Side-chain replacements in a nanobody against S-adenosylmethionine decarboxylase

The target was S-adenosylmethionine decarboxylase, an enzyme of polyamine synthesis, from Candidatus Saccharibacteria. The sequence used may represent just one domain.

Target sequence: MKAERLQTMTFKITGGSTVCLNSRIVVQQALREIAWRVGLSAVRSVSHDYVPYGIGVALLLPEAHIAARTWPETGLAYVTMTTCQPVENEMISSLERVLGAAFVAEQVETGVVNL

Starting nanobody: EVQLQESGGGLVQAGGSLRLSCAASGSLSNTFSMGWYRQAPGKQREVVAVIWSIGITEYVDSVKGRFTISRDNAKNTVYLQMNSLKPEDTAVYYCNVLFRGPGGYDEWGKGTLVTVSS

Numbering runs sequentially along each chain and follows no antibody scheme. All structures and binding effects here were model predictions, and experiments might show otherwise.

The site on the target included a helical stretch from Val19 to Arg37, another bearing Arg97, Val98, Ala101 and Ala102, and the loop residues Ser17, Ser23 and Val104. The starting binder met it with Phe32 of CDR1, framework Val47 and several residues of CDR2 and CDR3. Each mutant was built from the running best and compared with it.

The first mutant, p.Ser33Leu/p.Trp52Ser, was predicted to bind more loosely than the starting design. Binder Ser33 had only grazed target Ala101, while Trp52 had rested against target Val26 and Gln29. The mutant could not be placed reliably on the target. Losing the large ring or crowding position 33 might each have been responsible, and neither replacement was kept.

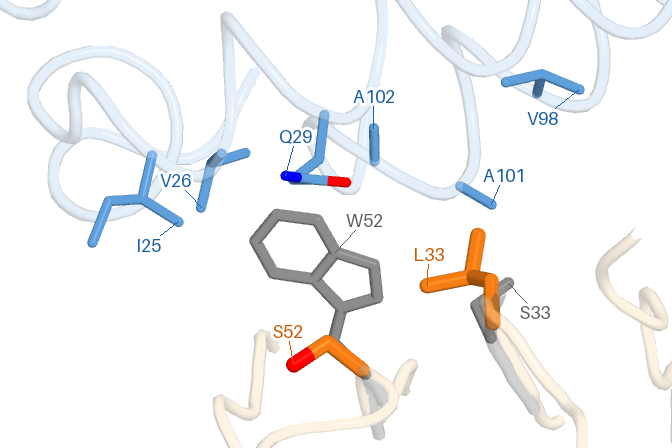
p.Ser33Leu/p.Trp52Ser laid onto the earlier pose near target Val26, Gln29 and Ala101, with old side chains gray, new ones orange and target residues blue. Here and below, any dashes link polar atoms that lie close in one sampled model; a bond that most other predictions lack is treated as absent in the text.

The sequence containing p.Ile54Thr/p.Glu58Phe bound more tightly in the model and became the running best. In CDR2, Ile54 had just brushed target Ile25, whereas Thr54 packed against target Gln29. Phe58 gave up the glutamate's hydrogen bond to target Ser17 but still lay against Ser17, Cys20 and Val104, a mostly nonpolar patch that plausibly suited a ring better than a charge. Binder Trp52 also moved from target Val26 toward Cys20 and Val104.

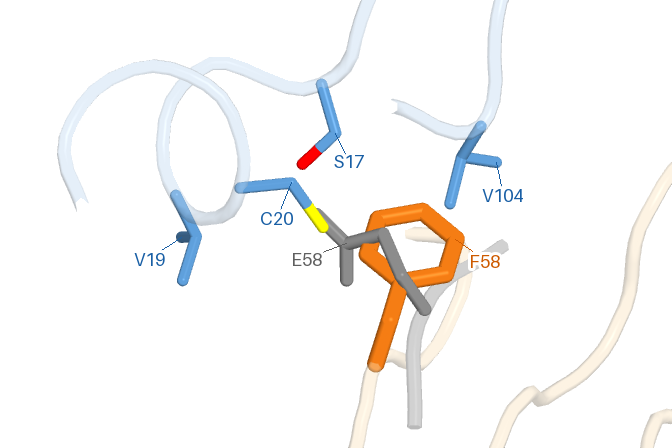
p.Glu58Phe beside target Ser17, Val19, Cys20 and Val104.

With p.Trp52Tyr/p.Asp106Glu, the binder was predicted to grip far better, and both replacements were carried forward. Trp52 had packed against target Cys20, Ala102 and Val104. Tyr52 kept the Ala102 contact and hydrogen-bonded to the backbone of target Ala101 and Ala102. In CDR3, Glu106 scarcely reached target Arg97, with which Asp106 had formed a salt bridge. The new hydrogen bonds seemed the likelier source of the gain, although the replacements were not separated.

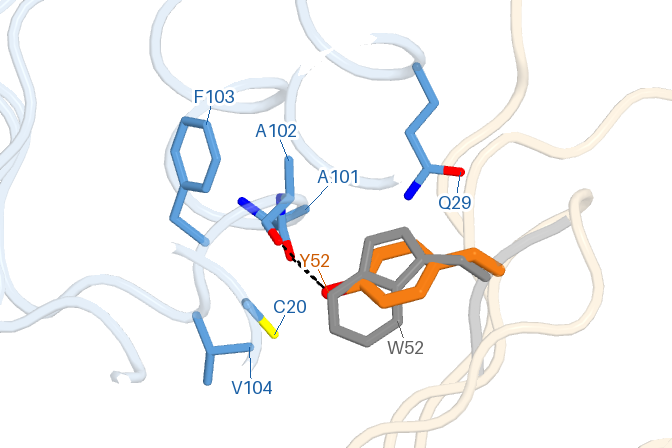
p.Trp52Tyr among target Cys20, Gln29, Ala101, Ala102 and Val104.

Per the model, p.Thr54His/p.Phe58Thr probably lowered affinity sharply. Binder Thr54 had by now been hydrogen-bonded to target Gln29; His54 touched Ile25 and Gln29 without that bond. Thr58 reached only Cys20 of the target patch that the phenylalanine had covered. Either loss could have mattered, and the mutant was discarded.

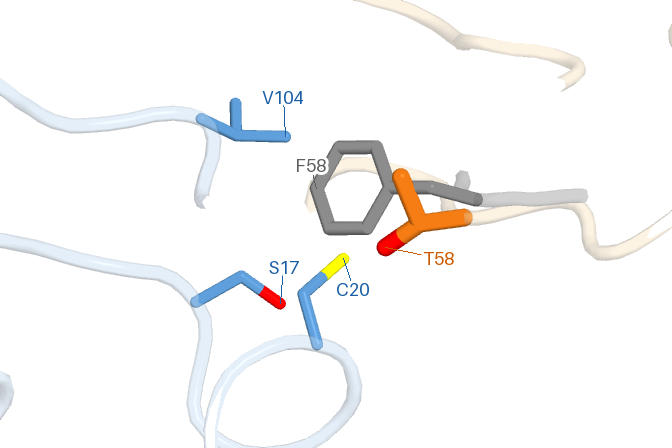
p.Phe58Thr facing target Ser17, Cys20 and Val104.

For p.Ile56Phe, the computed consequence was a gain in binding, making it the running best. This CDR2 position had contacted target Ile25 and Val26, and the ring now lay across Ser23 and Val26, perhaps covering that surface more fully. Farther away, binder Arg100 gained contact with target Glu33, and the backbone of binder Gly101 hydrogen-bonded to target Arg37. Part of the benefit may therefore have come from better seating of CDR3.

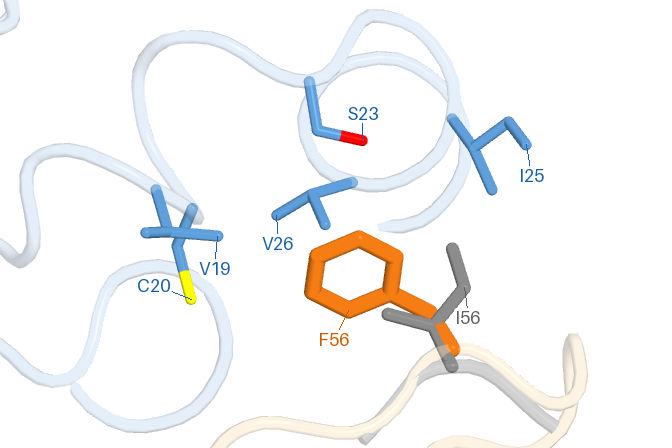
p.Ile56Phe near target Ser23, Ile25 and Val26.

Predicted binding of p.Tyr52Arg/p.Tyr105Leu was greatly weakened, and the running best stood. Arg52 retained the hydrogen bonds to the backbone of target Ala101 and Ala102 but lost the tyrosine's packing against Gln29. Binder Phe32 and Thr54 also lost interactions with target Gln29, although a few contacts appeared elsewhere. Position 105 in CDR3 had no stable contact with either side chain. A flexible, charged residue may have fitted poorly at 52, but an indirect effect of Leu105 remained possible.

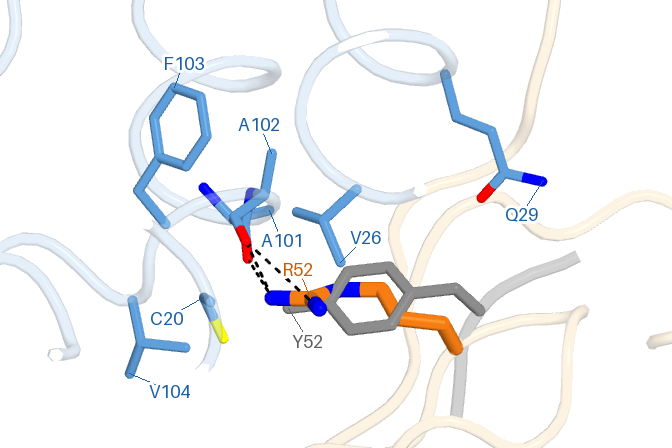
p.Tyr52Arg beside target Gln29, Ala101 and Ala102.

The mutant p.Tyr52Phe/p.Phe58Glu was likely much looser than the running best in the model, and was dropped. Lacking the hydroxyl, Phe52 packed against target Ala101 and Ala102 without hydrogen-bonding to them. Glu58 restored the bond to target Ser17 but returned a charge to the patch at Cys20 and Val104. Binder Thr54 and Phe56 lost some packing too, so the cost could not be assigned to the hydroxyl alone.

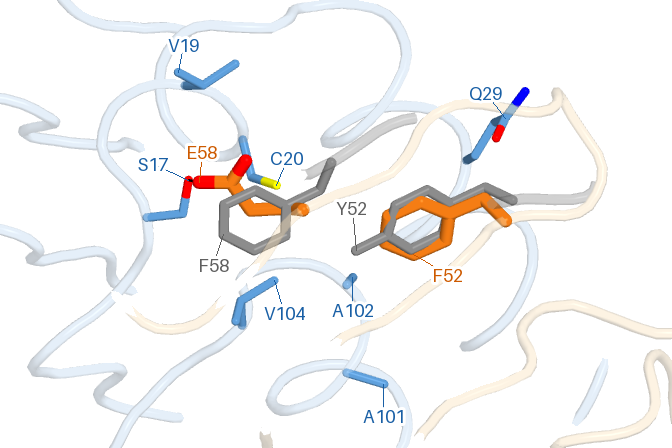
p.Tyr52Phe/p.Phe58Glu with target Ser17, Cys20, Ala101, Ala102 and Val104.

The sequence containing p.Leu98Gln/p.Gly101Asn was predicted to bind far more loosely and was not kept. In CDR3, Leu98 had leaned on target Arg97, and the Gly101 backbone had hydrogen-bonded to target Glu33 and Arg37. No dependable binding arrangement emerged for the mutant. Glycine permits backbone angles that other residues disfavor, so the loop may have lost its shape, though a polar residue at 98 could also have hurt.

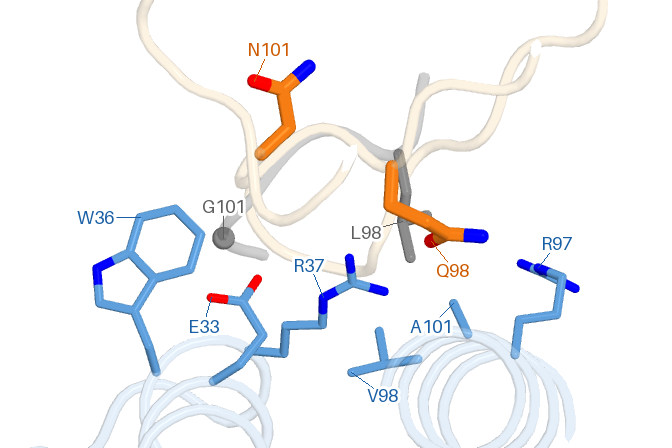
p.Leu98Gln/p.Gly101Asn near target Glu33, Arg37 and Arg97.

With p.Phe32Trp/p.Phe99Ile, the modelled grip was far worse, and the running best was unchanged. Binder Phe32 had nestled among target Gln29, Ala30, Glu33, Val98 and Ala102, while the Phe99 backbone had bonded to target Arg37. The mutant's position was uncertain. Tryptophan may have been too large for the space between the helices, or branched isoleucine may have distorted CDR3.

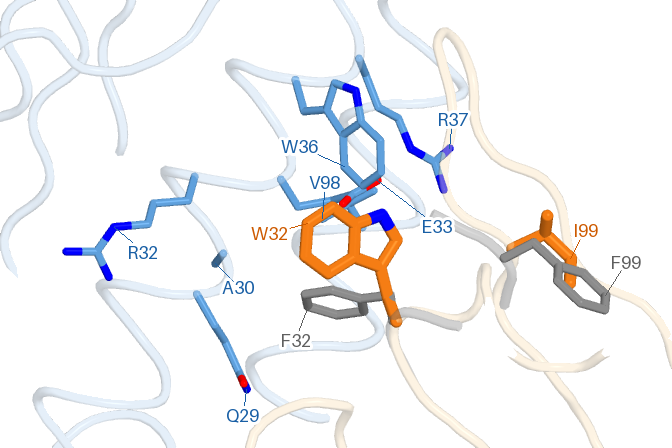
p.Phe32Trp/p.Phe99Ile superposed on the earlier pose by target Gln29, Glu33, Arg37 and Val98.

According to the model, p.Leu98Met/p.Gly101Pro probably reduced affinity greatly, and it was set aside. It gave no trustworthy complex in which to follow binder Leu98's contact with target Arg97 or Gly101's bonds to target Glu33 and Arg37. Methionine is a mild substitute for leucine, whereas proline restricts the backbone and lacks an amide hydrogen, making it the stronger suspect.

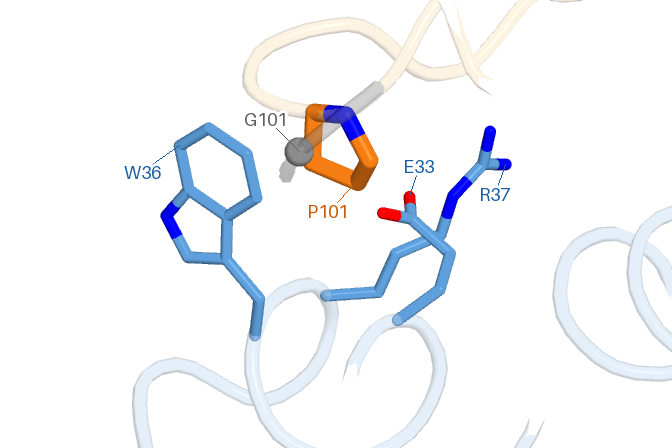
p.Gly101Pro laid onto the earlier pose beside target Glu33, Trp36 and Arg37.

For p.Asn30Leu/p.Phe58Gln, the predicted effect on complex formation was a large loss, so neither replacement was retained. Asn30 in CDR1 had only skimmed target Trp36, while Phe58 had covered target Ser17, Cys20 and Val104. The mutant found no convincing placement. Exchanging the ring for a polar amide seemed the likelier cause, though Leu30 may have contributed.

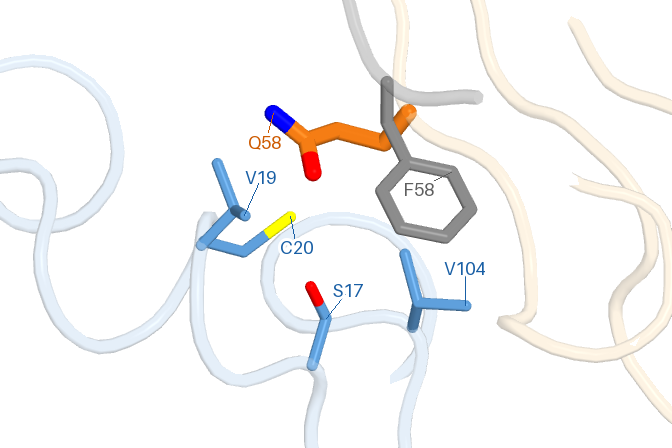
p.Phe58Gln next to target Ser17, Cys20 and Val104.

Computed binding of p.Phe56Tyr was weakened relative to the running best, which stayed in place. Tyr56 touched target Ser23 and Val26 just as the phenylalanine had, so local contacts did not explain the result. Binder Leu98 gained target Val98, but the Arg100 contact with target Glu33 and the Gly101 bond to target Arg37 disappeared. The added hydroxyl may have subtly altered how the binder sat.

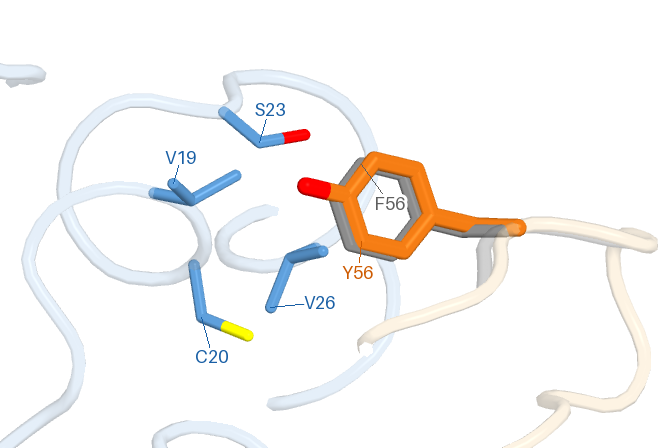
p.Phe56Tyr against target Ser23 and Val26.

The mutant p.Tyr52His/p.Phe56Ile was predicted to be about on par with the running best and did not displace it. His52 preserved the hydrogen bonds to the backbone of target Ala101 and Ala102, and touched Cys20 instead of Gln29. Ile56 kept target Val26 but lost Ser23, and binder Ser53 took over from Thr54 in bonding to target Gln29. Histidine, another ring able to donate hydrogen bonds, thus appeared to be a workable substitute in this combination.

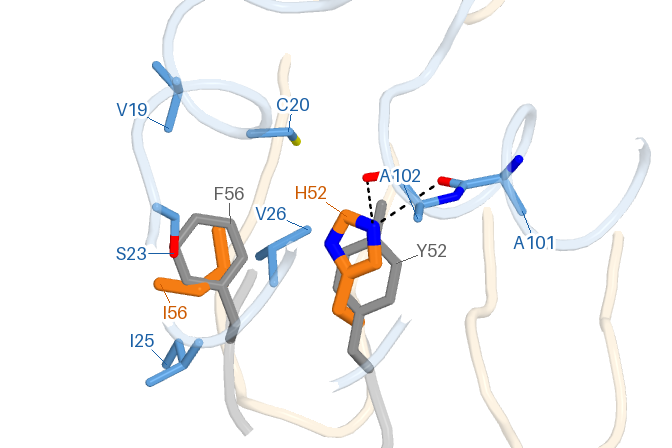
p.Tyr52His/p.Phe56Ile near target Cys20, Ser23, Val26, Ala101 and Ala102.

The sequence containing p.Gly101Lys/p.Tyr105Arg bound far more loosely in the prediction and was abandoned. Binder Gly101 had bonded to target Glu33 and Arg37, Tyr105 had made no lasting contact, and the mutant could not be positioned with confidence. Losing glycine may again have disturbed the loop, and added positive charge near target Arg37 might have compounded this.

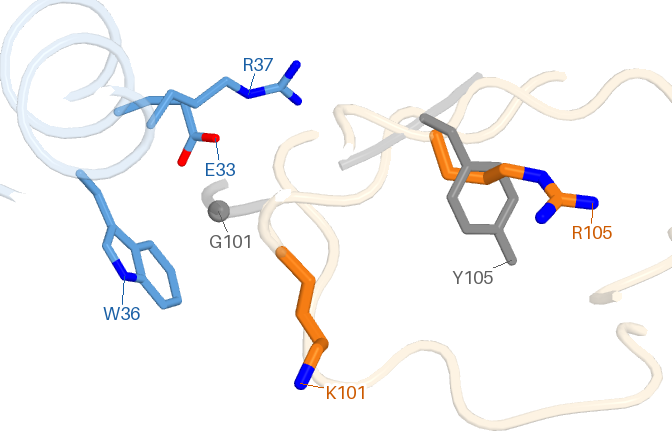
p.Gly101Lys/p.Tyr105Arg overlaid on the earlier pose near target Glu33, Trp36 and Arg37.

With p.Phe32Ile/p.Pro102Ile, the binder was expected to grip far worse, and both replacements were rejected. They removed the ring between the target's helices and a CDR3 proline that had rested on target Trp36 and Arg37. No reliable complex resulted. Isoleucine offers neither a flat face nor proline's rigidity, and either shortcoming could have mattered.

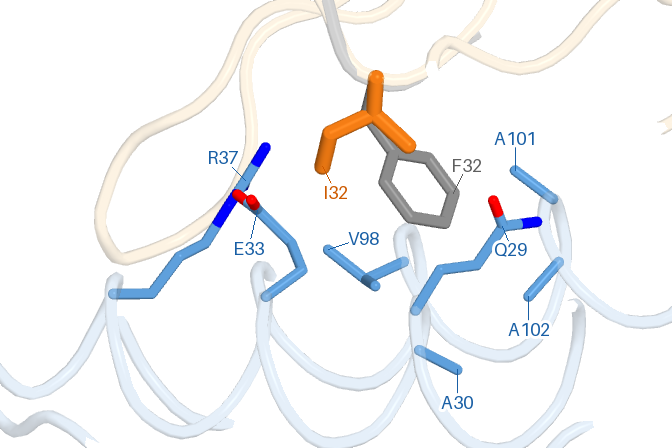
p.Phe32Ile laid onto the earlier pose among target Gln29, Ala30, Glu33, Val98 and Ala102.

Per the model, p.Tyr52Val probably cut affinity steeply, and the tyrosine stayed. Val52 only grazed target Gln29 and made no bonds to the backbone of target Ala101 and Ala102. Binder Gly101 also lost its bond to target Arg37, and new Phe56 contacts with target Val19 and Cys20 evidently did not compensate. This single replacement isolated the importance of position 52, where valine was presumably too short and too nonpolar.

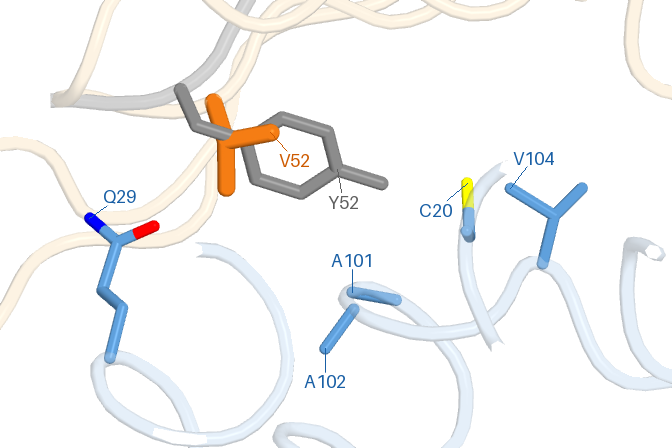
p.Tyr52Val facing target Gln29, Ala101 and Ala102.

For p.Phe32Pro/p.Phe56Lys, the modelled consequence was a large loss of binding, and the mutant was not pursued. Binder Phe32 had bridged the target's helices and Phe56 had covered target Ser23 and Val26; without them, the placement was unresolved. Proline may have bent CDR1 and left a gap, while lysine may have been ill suited to the surface around target Val26.

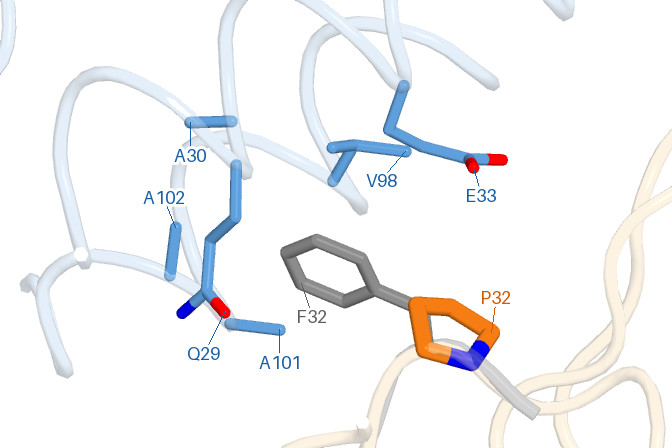
p.Phe32Pro superposed on the earlier pose near target Gln29, Glu33, Val98 and Ala102.

Predicted binding of p.Asn30Asp/p.Tyr52Asn was severely weakened, leaving the running best intact. Asp30 lost the faint touch on target Trp36. Asn52 bonded to the backbone of target Ala101 but lost the tyrosine's packing and its bond to Ala102. The binder shifted, and Val47 and Thr54 lost interactions with the target. A small hydrogen-bond donor apparently could not stand in for the ring, although Asp30 may have shared the blame.

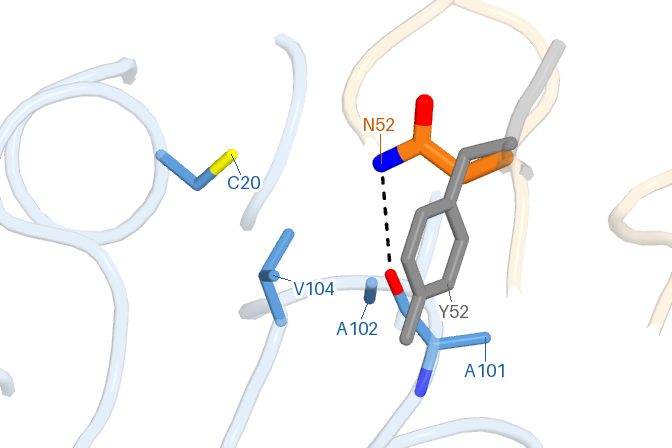
p.Tyr52Asn near target Ala101, Ala102 and Val104, with the old binder laid onto the new pose.

The mutant p.Phe58Glu was likely far looser than the running best, by the model's estimate, and was discarded. The ring had packed against target Ser17, Cys20 and Val104, and with glutamate no credible arrangement was found. This isolated the value of Phe58 and suggested that the same replacement could account for much of the loss with p.Tyr52Phe/p.Phe58Glu. The contacts did not explain why that double mutant had kept a defined pose.

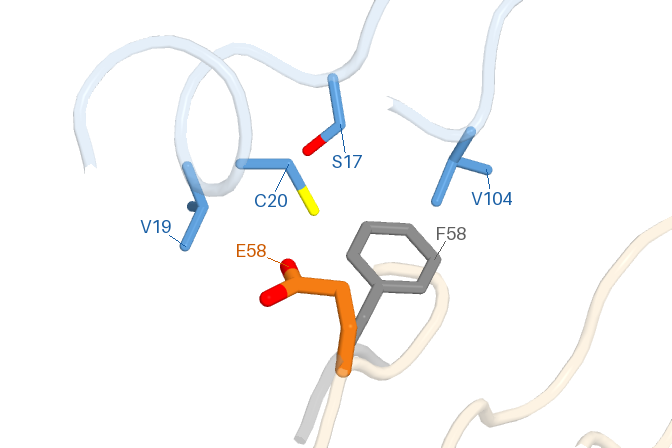
p.Phe58Glu laid onto the earlier pose beside target Ser17, Cys20 and Val104.

The best design overall carried p.Trp52Tyr/p.Ile54Thr/p.Ile56Phe/p.Glu58Phe/p.Asp106Glu. It was predicted to bind far better than the starting nanobody, with a confidently modelled interface.

Final sequence: EVQLQESGGGLVQAGGSLRLSCAASGSLSNTFSMGWYRQAPGKQREVVAVIYSTGFTFYVDSVKGRFTISRDNAKNTVYLQMNSLKPEDTAVYYCNVLFRGPGGYEEWGKGTLVTVSS

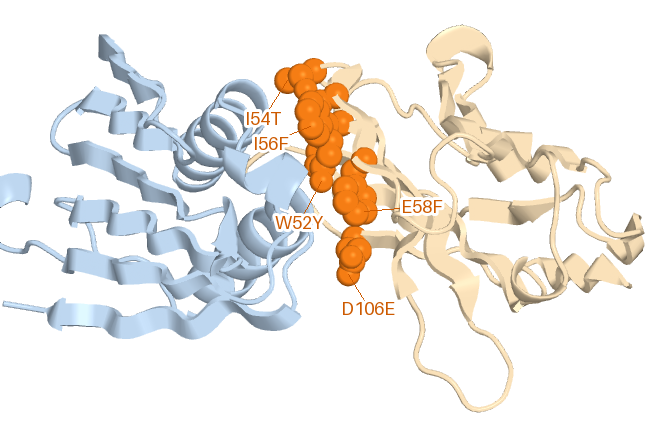
The whole final complex, with the target pale blue, the binder pale orange and side chains that differ from the start as orange spheres.

Against this target, the predictions favored a CDR2 rich in aromatic rings. Binder position 52 did best with a ring that could hydrogen-bond to the backbone of target Ala101 and Ala102: tyrosine, or possibly histidine. Phenylalanine was preferred at 58, over target Ser17, Cys20 and Val104, and at 56, over target Ser23 and Val26. Thr54 supplied a small polar partner for target Gln29, though its benefit was never isolated.

The predictions also favored keeping binder Phe32 between the target's helices and preserving CDR3 from Leu98 to Pro102, which met target Glu33, Trp36, Arg37 and Arg97 through packing, backbone hydrogen bonds and a salt bridge from Arg100 to target Glu33. That evidence came from paired replacements, but every mutant altering Phe32 or Gly101 fared far worse. The binder's original salt bridge to target Arg97 appeared dispensable. The clearest things to avoid were valine at 52, tyrosine at 56 and glutamate at 58, while mutants with other small or charged residues at 52, or polar ones at 58, were also predicted to bind less well.